Substitutions in a minibinder against a Paenibacillus AbiEii/AbiGii family protein

The target is a nucleotidyl transferase of the AbiEii/AbiGii toxin family from Paenibacillus.

Target sequence: MSQTTRIHHALSVIQETAGGGKWVLGGSAGLLLRGLSLASPPRDIDLYCDEEDHPAIHSALSRYATDEPQFSETDIYRSTLSHYRIGECRIELVGGFQVRSLGSCYKVDVKGLLIPYGESVGISGYSASGEYVRIVPFAHELVFNALREREDRVRQIADAMASAGGAHSDVLAVIAAHNELSPFVMERLAEWLERK

Starting binder: SRKLTPREMHDEQFKILQKWAAKRKAAGGPSSNPRLRMGADFLAALLALYIAKVKAEGLIDDEEALRRGEELVARVRS

Every structure and outcome here is a computed prediction of the interface, and none is a laboratory measurement.

Trial 1 changes the starting binder, the first template, by Trp20 to Tyr and Leu49 to Phe. Predicted affinity is about the same. Tyr20 still covers the target's Ala190, Glu191 and Glu194, adding a hydrogen bond to the Glu191 backbone, while Phe49 inherits leucine's place against Ala173, Val174 and Ala177. The binder's Met38 loses a backbone hydrogen bond to target Ser169. The template stays.

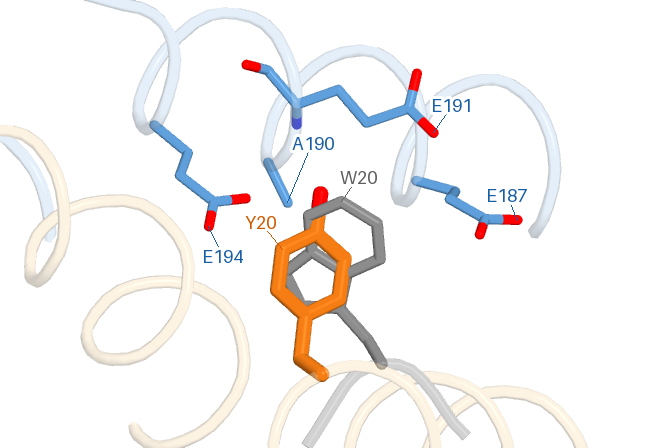
Trp20 to Tyr, with the old side chain gray, the new one orange, and target Glu187, Ala190, Glu191 and Glu194 blue. These views use one predicted model apiece and draw its polar contacts as dashes; the discussion ignores those that don't recur across predictions.

Trial 2 substitutes Gln13 to Glu and Lys53 to Arg, and predicted affinity decreases. The variant cannot be placed reliably on the target. Gln13 hydrogen-bonded to the backbone of target Leu181 and lay against Met186, where a charge may be unwelcome. Lys53 only grazed target Ala177.

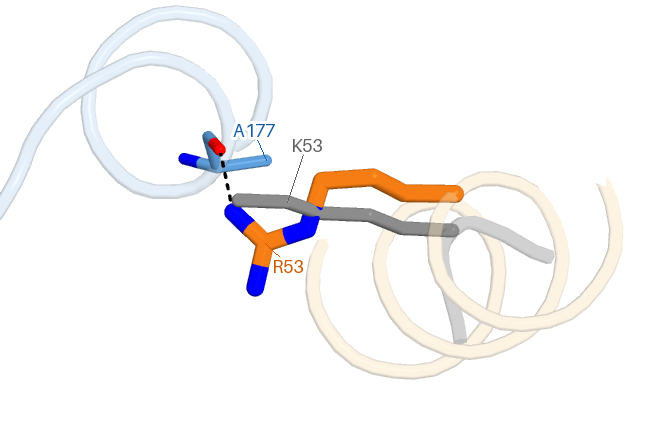
Lys53 to Arg, with target Ala177.

Trial 3, Arg35 to Lys with Leu46 to Met, is predicted to be very harmful. No dependable binding mode emerges. Arg35 formed a salt bridge with target Asp159 and hydrogen bonds to the backbone of Trp192, Leu193 and Arg195, a network that lysine's amine is unlikely to reproduce. Leu46 sat on target Ala173, Ala176 and Ala177, so either change could matter.

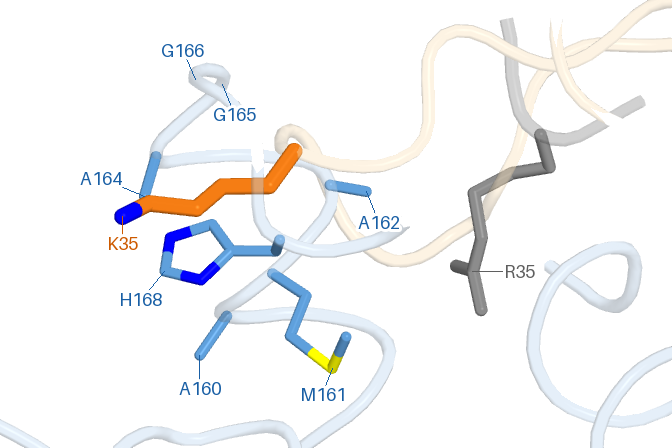
Arg35 to Lys, laid onto the earlier design's pose, near target Met161, Ala162 and His168.

In trial 4, Ile16 to Tyr and Ala45 to Leu sharply decrease predicted affinity. Ile16 rested on target Pro183 and Glu187, and Ala45 just reached Asp170 and Ala173. Both replacements are larger and might crowd the interface, but their placement is too uncertain to tell.

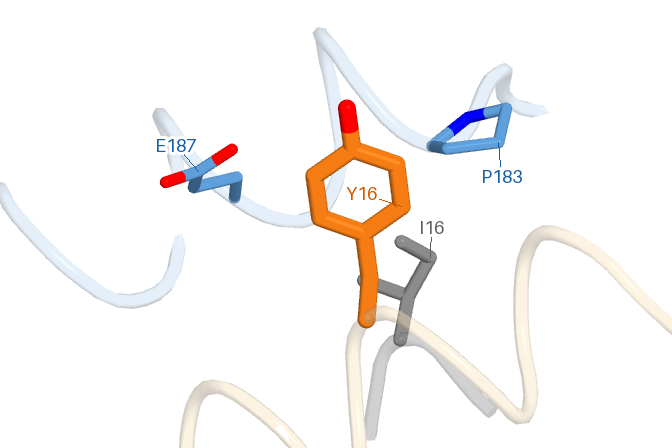
Ile16 to Tyr, with target Pro183 and Glu187.

Trial 5 combines Gln13 to Asp, Trp20 to Asp and Asp41 to Tyr. Predicted affinity decreases steeply, and the complex is poorly defined. Asp20 replaces a broad ring with a negative charge where the target's Glu191 and Glu194 could repel it. The changes at Gln13 and at Asp41, which brushed target Ser169, may contribute.

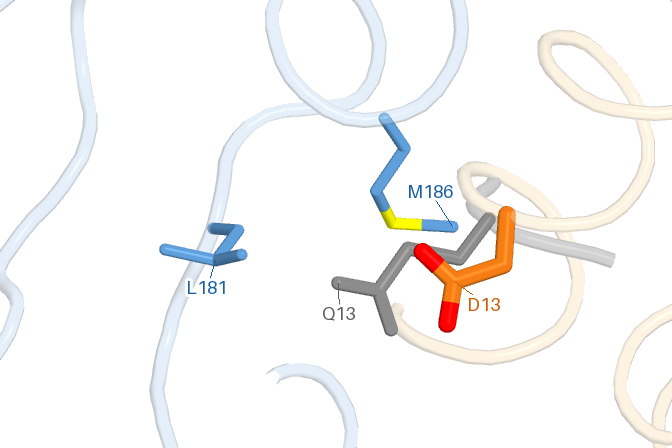
Gln13 to Asp, laid onto the earlier design's pose, with target Leu181 and Met186.

Trial 6 makes Lys19 to Ser and Leu36 to Ser, a pair predicted to be harmful. The binder finds no clear position. Serine is too short and polar to replace leucine's contact with target Glu194, and lacks the charge for lysine's salt bridge with Glu187.

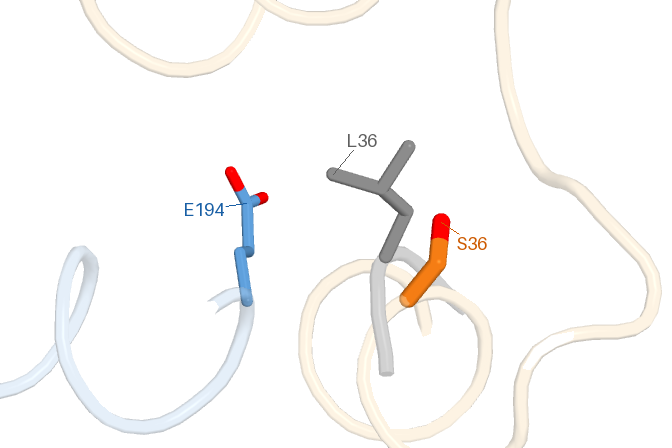
Leu36 to Ser, with target Glu194.

Trial 7, Ile16 to Val with Lys19 to Glu, is predicted to be harmless, and the template is unchanged. Val16 keeps the contacts with target Pro183 and Glu187, while Glu19 gives up the salt bridge. That bridge therefore looks dispensable, which casts suspicion on the Leu36 substitution in trial 6.

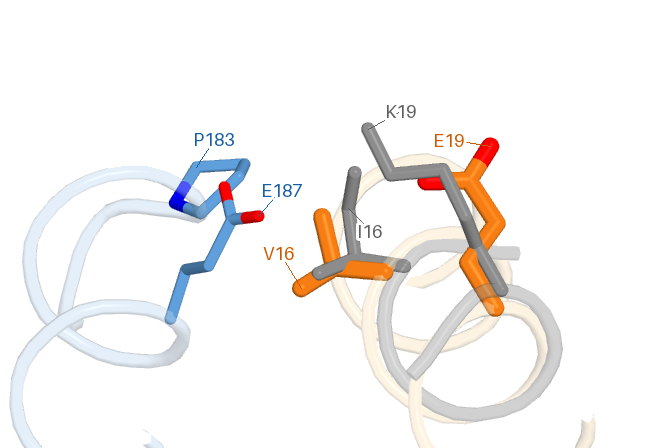
Ile16 to Val and Lys19 to Glu, with target Pro183 and Glu187.

With Gln13 to Met, Ala40 to Lys and Lys53 to Pro in trial 8, predicted affinity decreases greatly. No trustworthy arrangement is found. Methionine lacks the amide for Gln13's hydrogen bond, lysine adds bulk where Ala40 skimmed target Glu194, and proline may disrupt the binder's second helix.

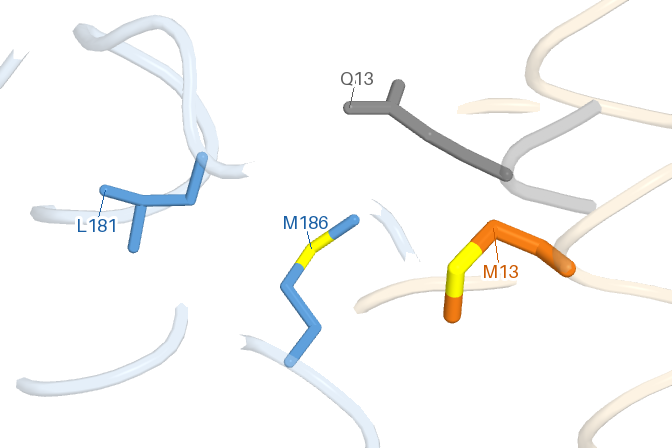
Gln13 to Met, with target Leu181 and Met186.

Trial 9 brings Gln13 to Pro, Lys19 to Glu and Asn33 to Ile, and is predicted to be strongly harmful. The docking is again uncertain. Glu19 was tolerated earlier, and Asn33, in a loop, hardly met target Lys196. Proline in the binder's first helix is thus a plausible cause.

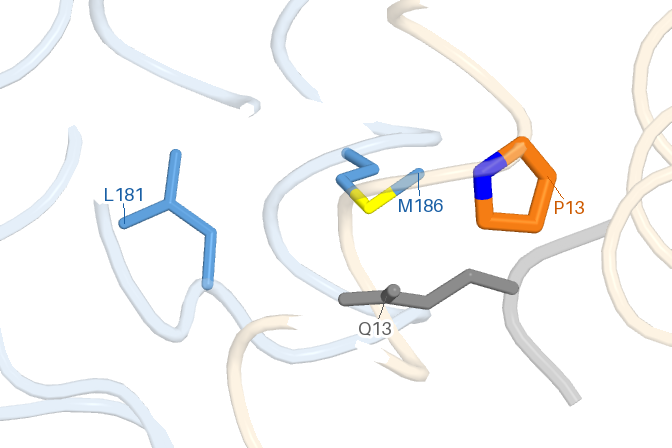
Gln13 to Pro, laid onto the earlier design's pose, with target Leu181 and Met186.

Trial 10 pairs Lys23 to Tyr with Leu46 to Met. A large decrease in predicted affinity follows, without a settled binding mode. Lys23 had no stable target contact. Met46 recurs from trial 3, suggesting that branched leucine fits the target's alanines better, although this substitution is never tested alone.

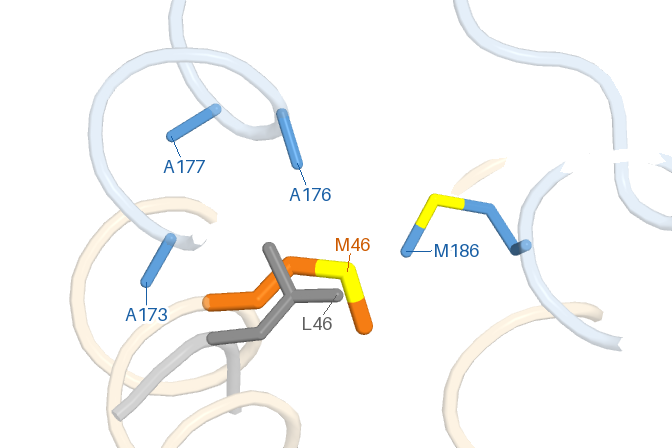
Leu46 to Met, with target Ala173, Ala176, Ala177 and Met186.

Trial 11 introduces Trp20 to Phe, Gly39 to Ala and Leu47 to Phe. Predicted affinity increases greatly, and this becomes the template. Phe20 retains tryptophan's contacts. Gly39 scarcely reached the target, whereas Ala39 sets a methyl group against its Ala190 and Glu194, perhaps filling a gap and steadying the binder's helix. Phe47 makes no consistent target contact. The credit cannot be divided among them.

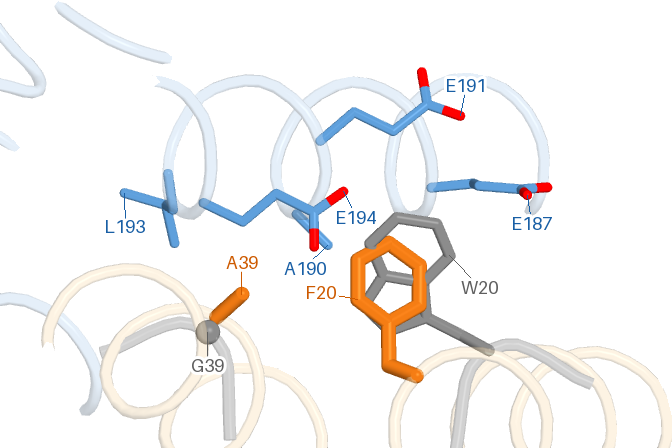
Trp20 to Phe and Gly39 to Ala, with target Glu187, Ala190, Glu191, Leu193 and Glu194.

Trial 12, Lys23 to Asp and Leu43 to Ile, is predicted to be harmful. In the new template, Lys23 forms a salt bridge with target Glu194 and Leu43 lies against Ala190. Asp23 loses that bridge, and Ile43, branched closer to its backbone, only skims the alanine. The binder's Arg24 takes up Glu194, but its Leu4 and Glu12 leave target Pro183.

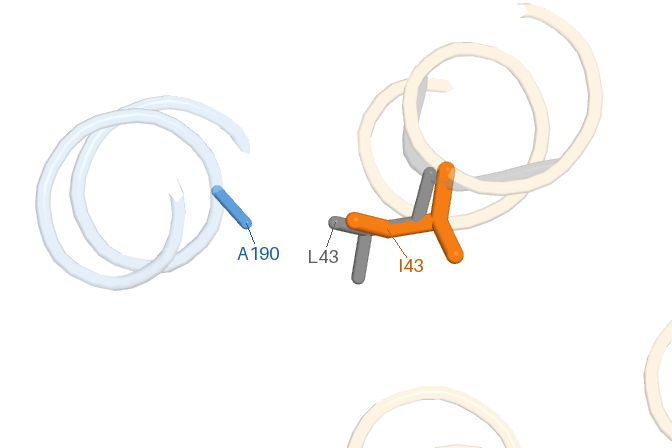
Leu43 to Ile, with target Ala190.

Trial 13 makes Phe20 to Arg and Phe42 to Met, and predicted affinity decreases sharply. Phe42 occupied a nonpolar patch of the target formed by Leu172, Ala173, Ala176, Leu189, Ala190 and Leu193. Met42 leaves most of it and reaches toward Leu142 and Met161. Arg20 gains a salt bridge with target Glu194 but loses Ala190. The binder shifts, bringing its Arg35 near the like-charged Arg155 of the target. Charge pairing seems a poor substitute for these rings.

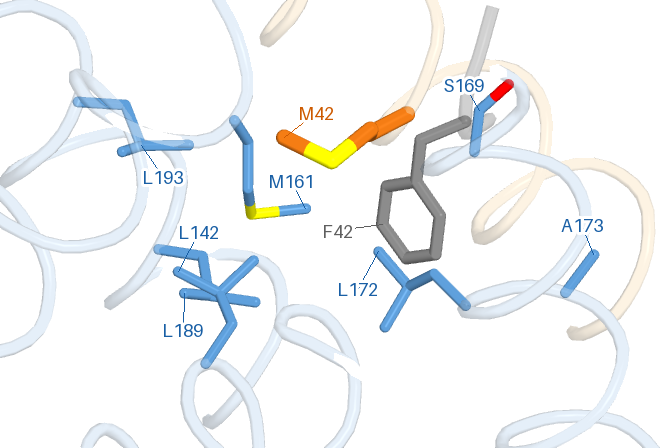
Phe42 to Met, with target Leu142, Met161, Leu172, Ala173, Leu189 and Leu193.

In trial 14, Glu12 to Val, Phe20 to His and Met38 to Thr are together predicted to be very harmful. Val12 keeps target Pro183. His20 hydrogen-bonds to Glu194 but leaves Ala190 and Glu191, and the shorter Thr38 holds target Leu193 while losing Met161 and Ala162. Reduced nonpolar coverage is a likely explanation.

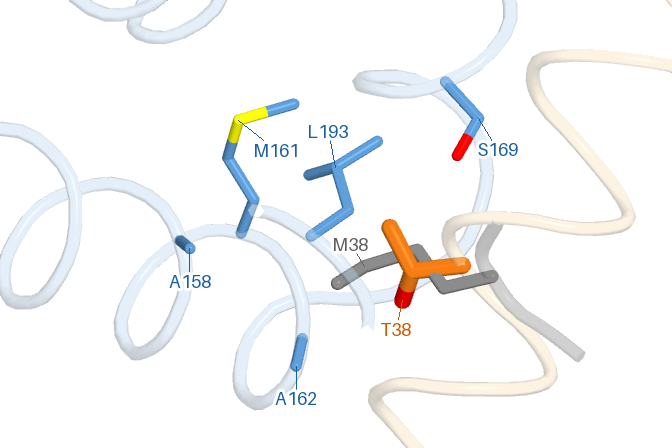
Met38 to Thr, with target Met161, Ala162, Ser169 and Leu193.

Trial 15 substitutes Asp11 to Asn and Phe14 to His. The pair is predicted to be helpful and joins the template. Neither position holds a stable target contact before or after. The binder's Lys19 gains a salt bridge with target Glu191 and its Gln13 loses Met186, but the contacts do not clearly explain the result.

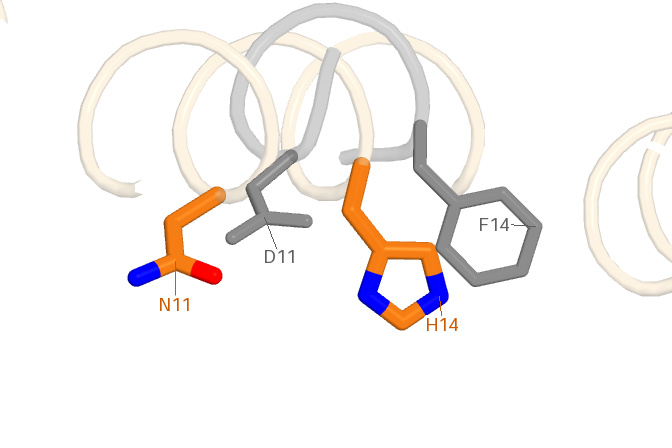
Asp11 to Asn and Phe14 to His, with no target residue close enough to draw.

Trial 16, Lys19 to Tyr with Phe47 to Pro, greatly decreases predicted affinity. The binder's placement becomes unreliable. Tyrosine cannot form lysine's salt bridges with target Glu187 and Glu191. Phe47 only brushed target Met186, but proline there may distort the helix carrying the binder's Phe42 and Leu46.

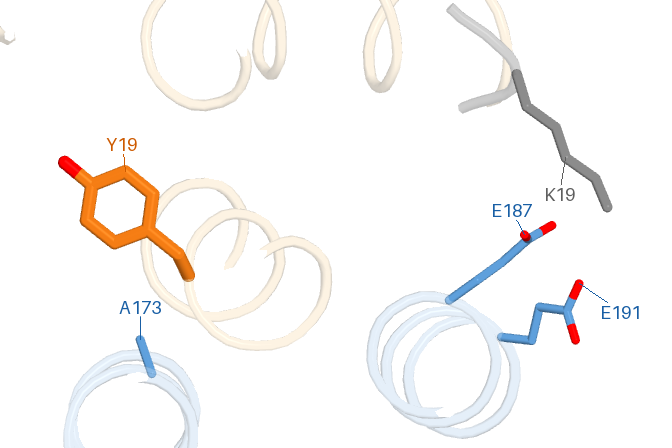
Lys19 to Tyr, laid onto the earlier design's pose, with target Ala173, Glu187 and Glu191.

Trial 17 makes Arg24 to Gln and Ala45 to Asn. Predicted affinity increases, and both are carried forward. Position 24 has no stable target contact in either version. Asn45 hydrogen-bonds to target Asp170, which alanine hardly reached, and this may outweigh losses such as the bridge from the binder's Lys19 to target Glu191. Since leucine here accompanied a decrease, a polar group may suit the site better than nonpolar bulk.

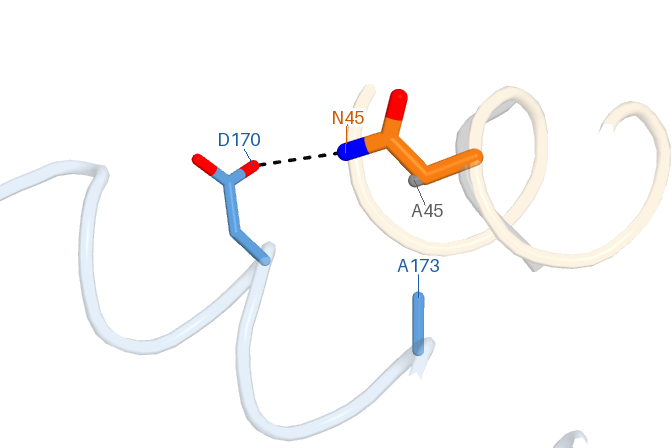
Ala45 to Asn, with target Asp170 and Ala173.

Trial 18, His14 to Tyr and Phe20 to Tyr, leaves predicted affinity roughly level, so the template stays. Position 14 still has no lasting target contact. Tyr20 keeps target Ala190 and trades its packing against Glu191 and Glu194 for a hydrogen bond to Glu194, apparently an even exchange.

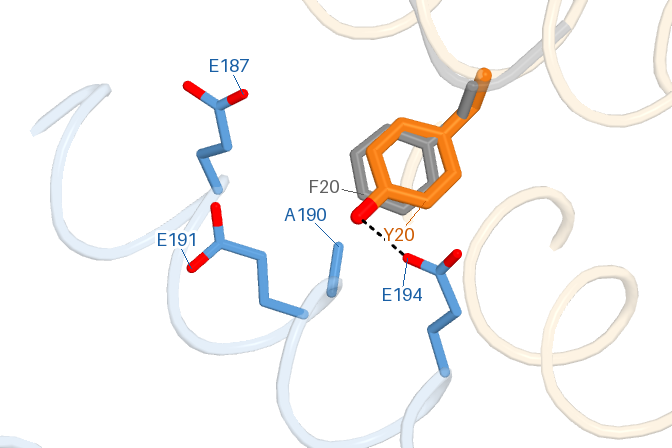
Phe20 to Tyr, with target Glu187, Ala190, Glu191 and Glu194.

The best design comes from trial 17 and carries Asn11, His14, Phe20, Gln24, Ala39, Asn45 and Phe47. Its interface is modelled with confidence, and its predicted affinity is far above that of the start.

Final binder: SRKLTPREMHNEQHKILQKFAAKQKAAGGPSSNPRLRMAADFLANLFALYIAKVKAEGLIDDEEALRRGEELVARVRS

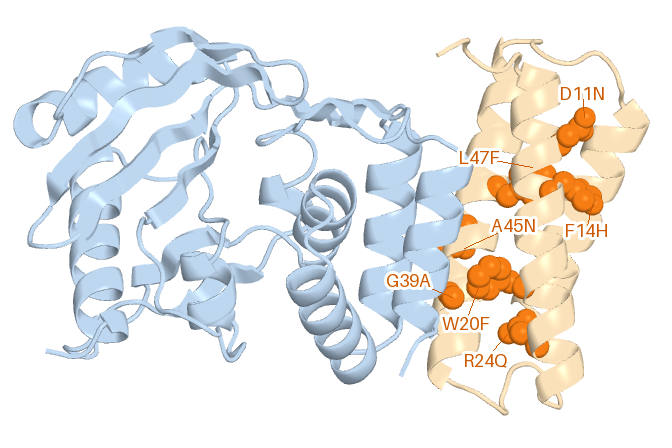
The final complex, with the target pale blue, the binder pale orange and side chains that differ from the start as orange spheres.

The predictions favor a binder that covers the target's alanine-rich, C-terminal helices with well-fitted nonpolar side chains. The binder's Phe42 sits at the center, supported by Met38, Ala39 and leucines at 36, 43, 46 and 49. Position 20 suits Phe, Tyr or Trp over target Ala190, and position 16 suits a compact branched residue beside Pro183.

Around this core, the predictions favor Arg35 for target Asp159 and the C-terminal backbone, Lys23 for Glu194, Asn45 for Asp170, and Gln13 against Met186. The salt bridge from the binder's Lys19 appears optional. They argue against proline within the helices, charge or histidine at 20, shorter side chains at 36 and 38, and methionine at 42 or 46. Because every trial combines substitutions, these preferences remain inferences.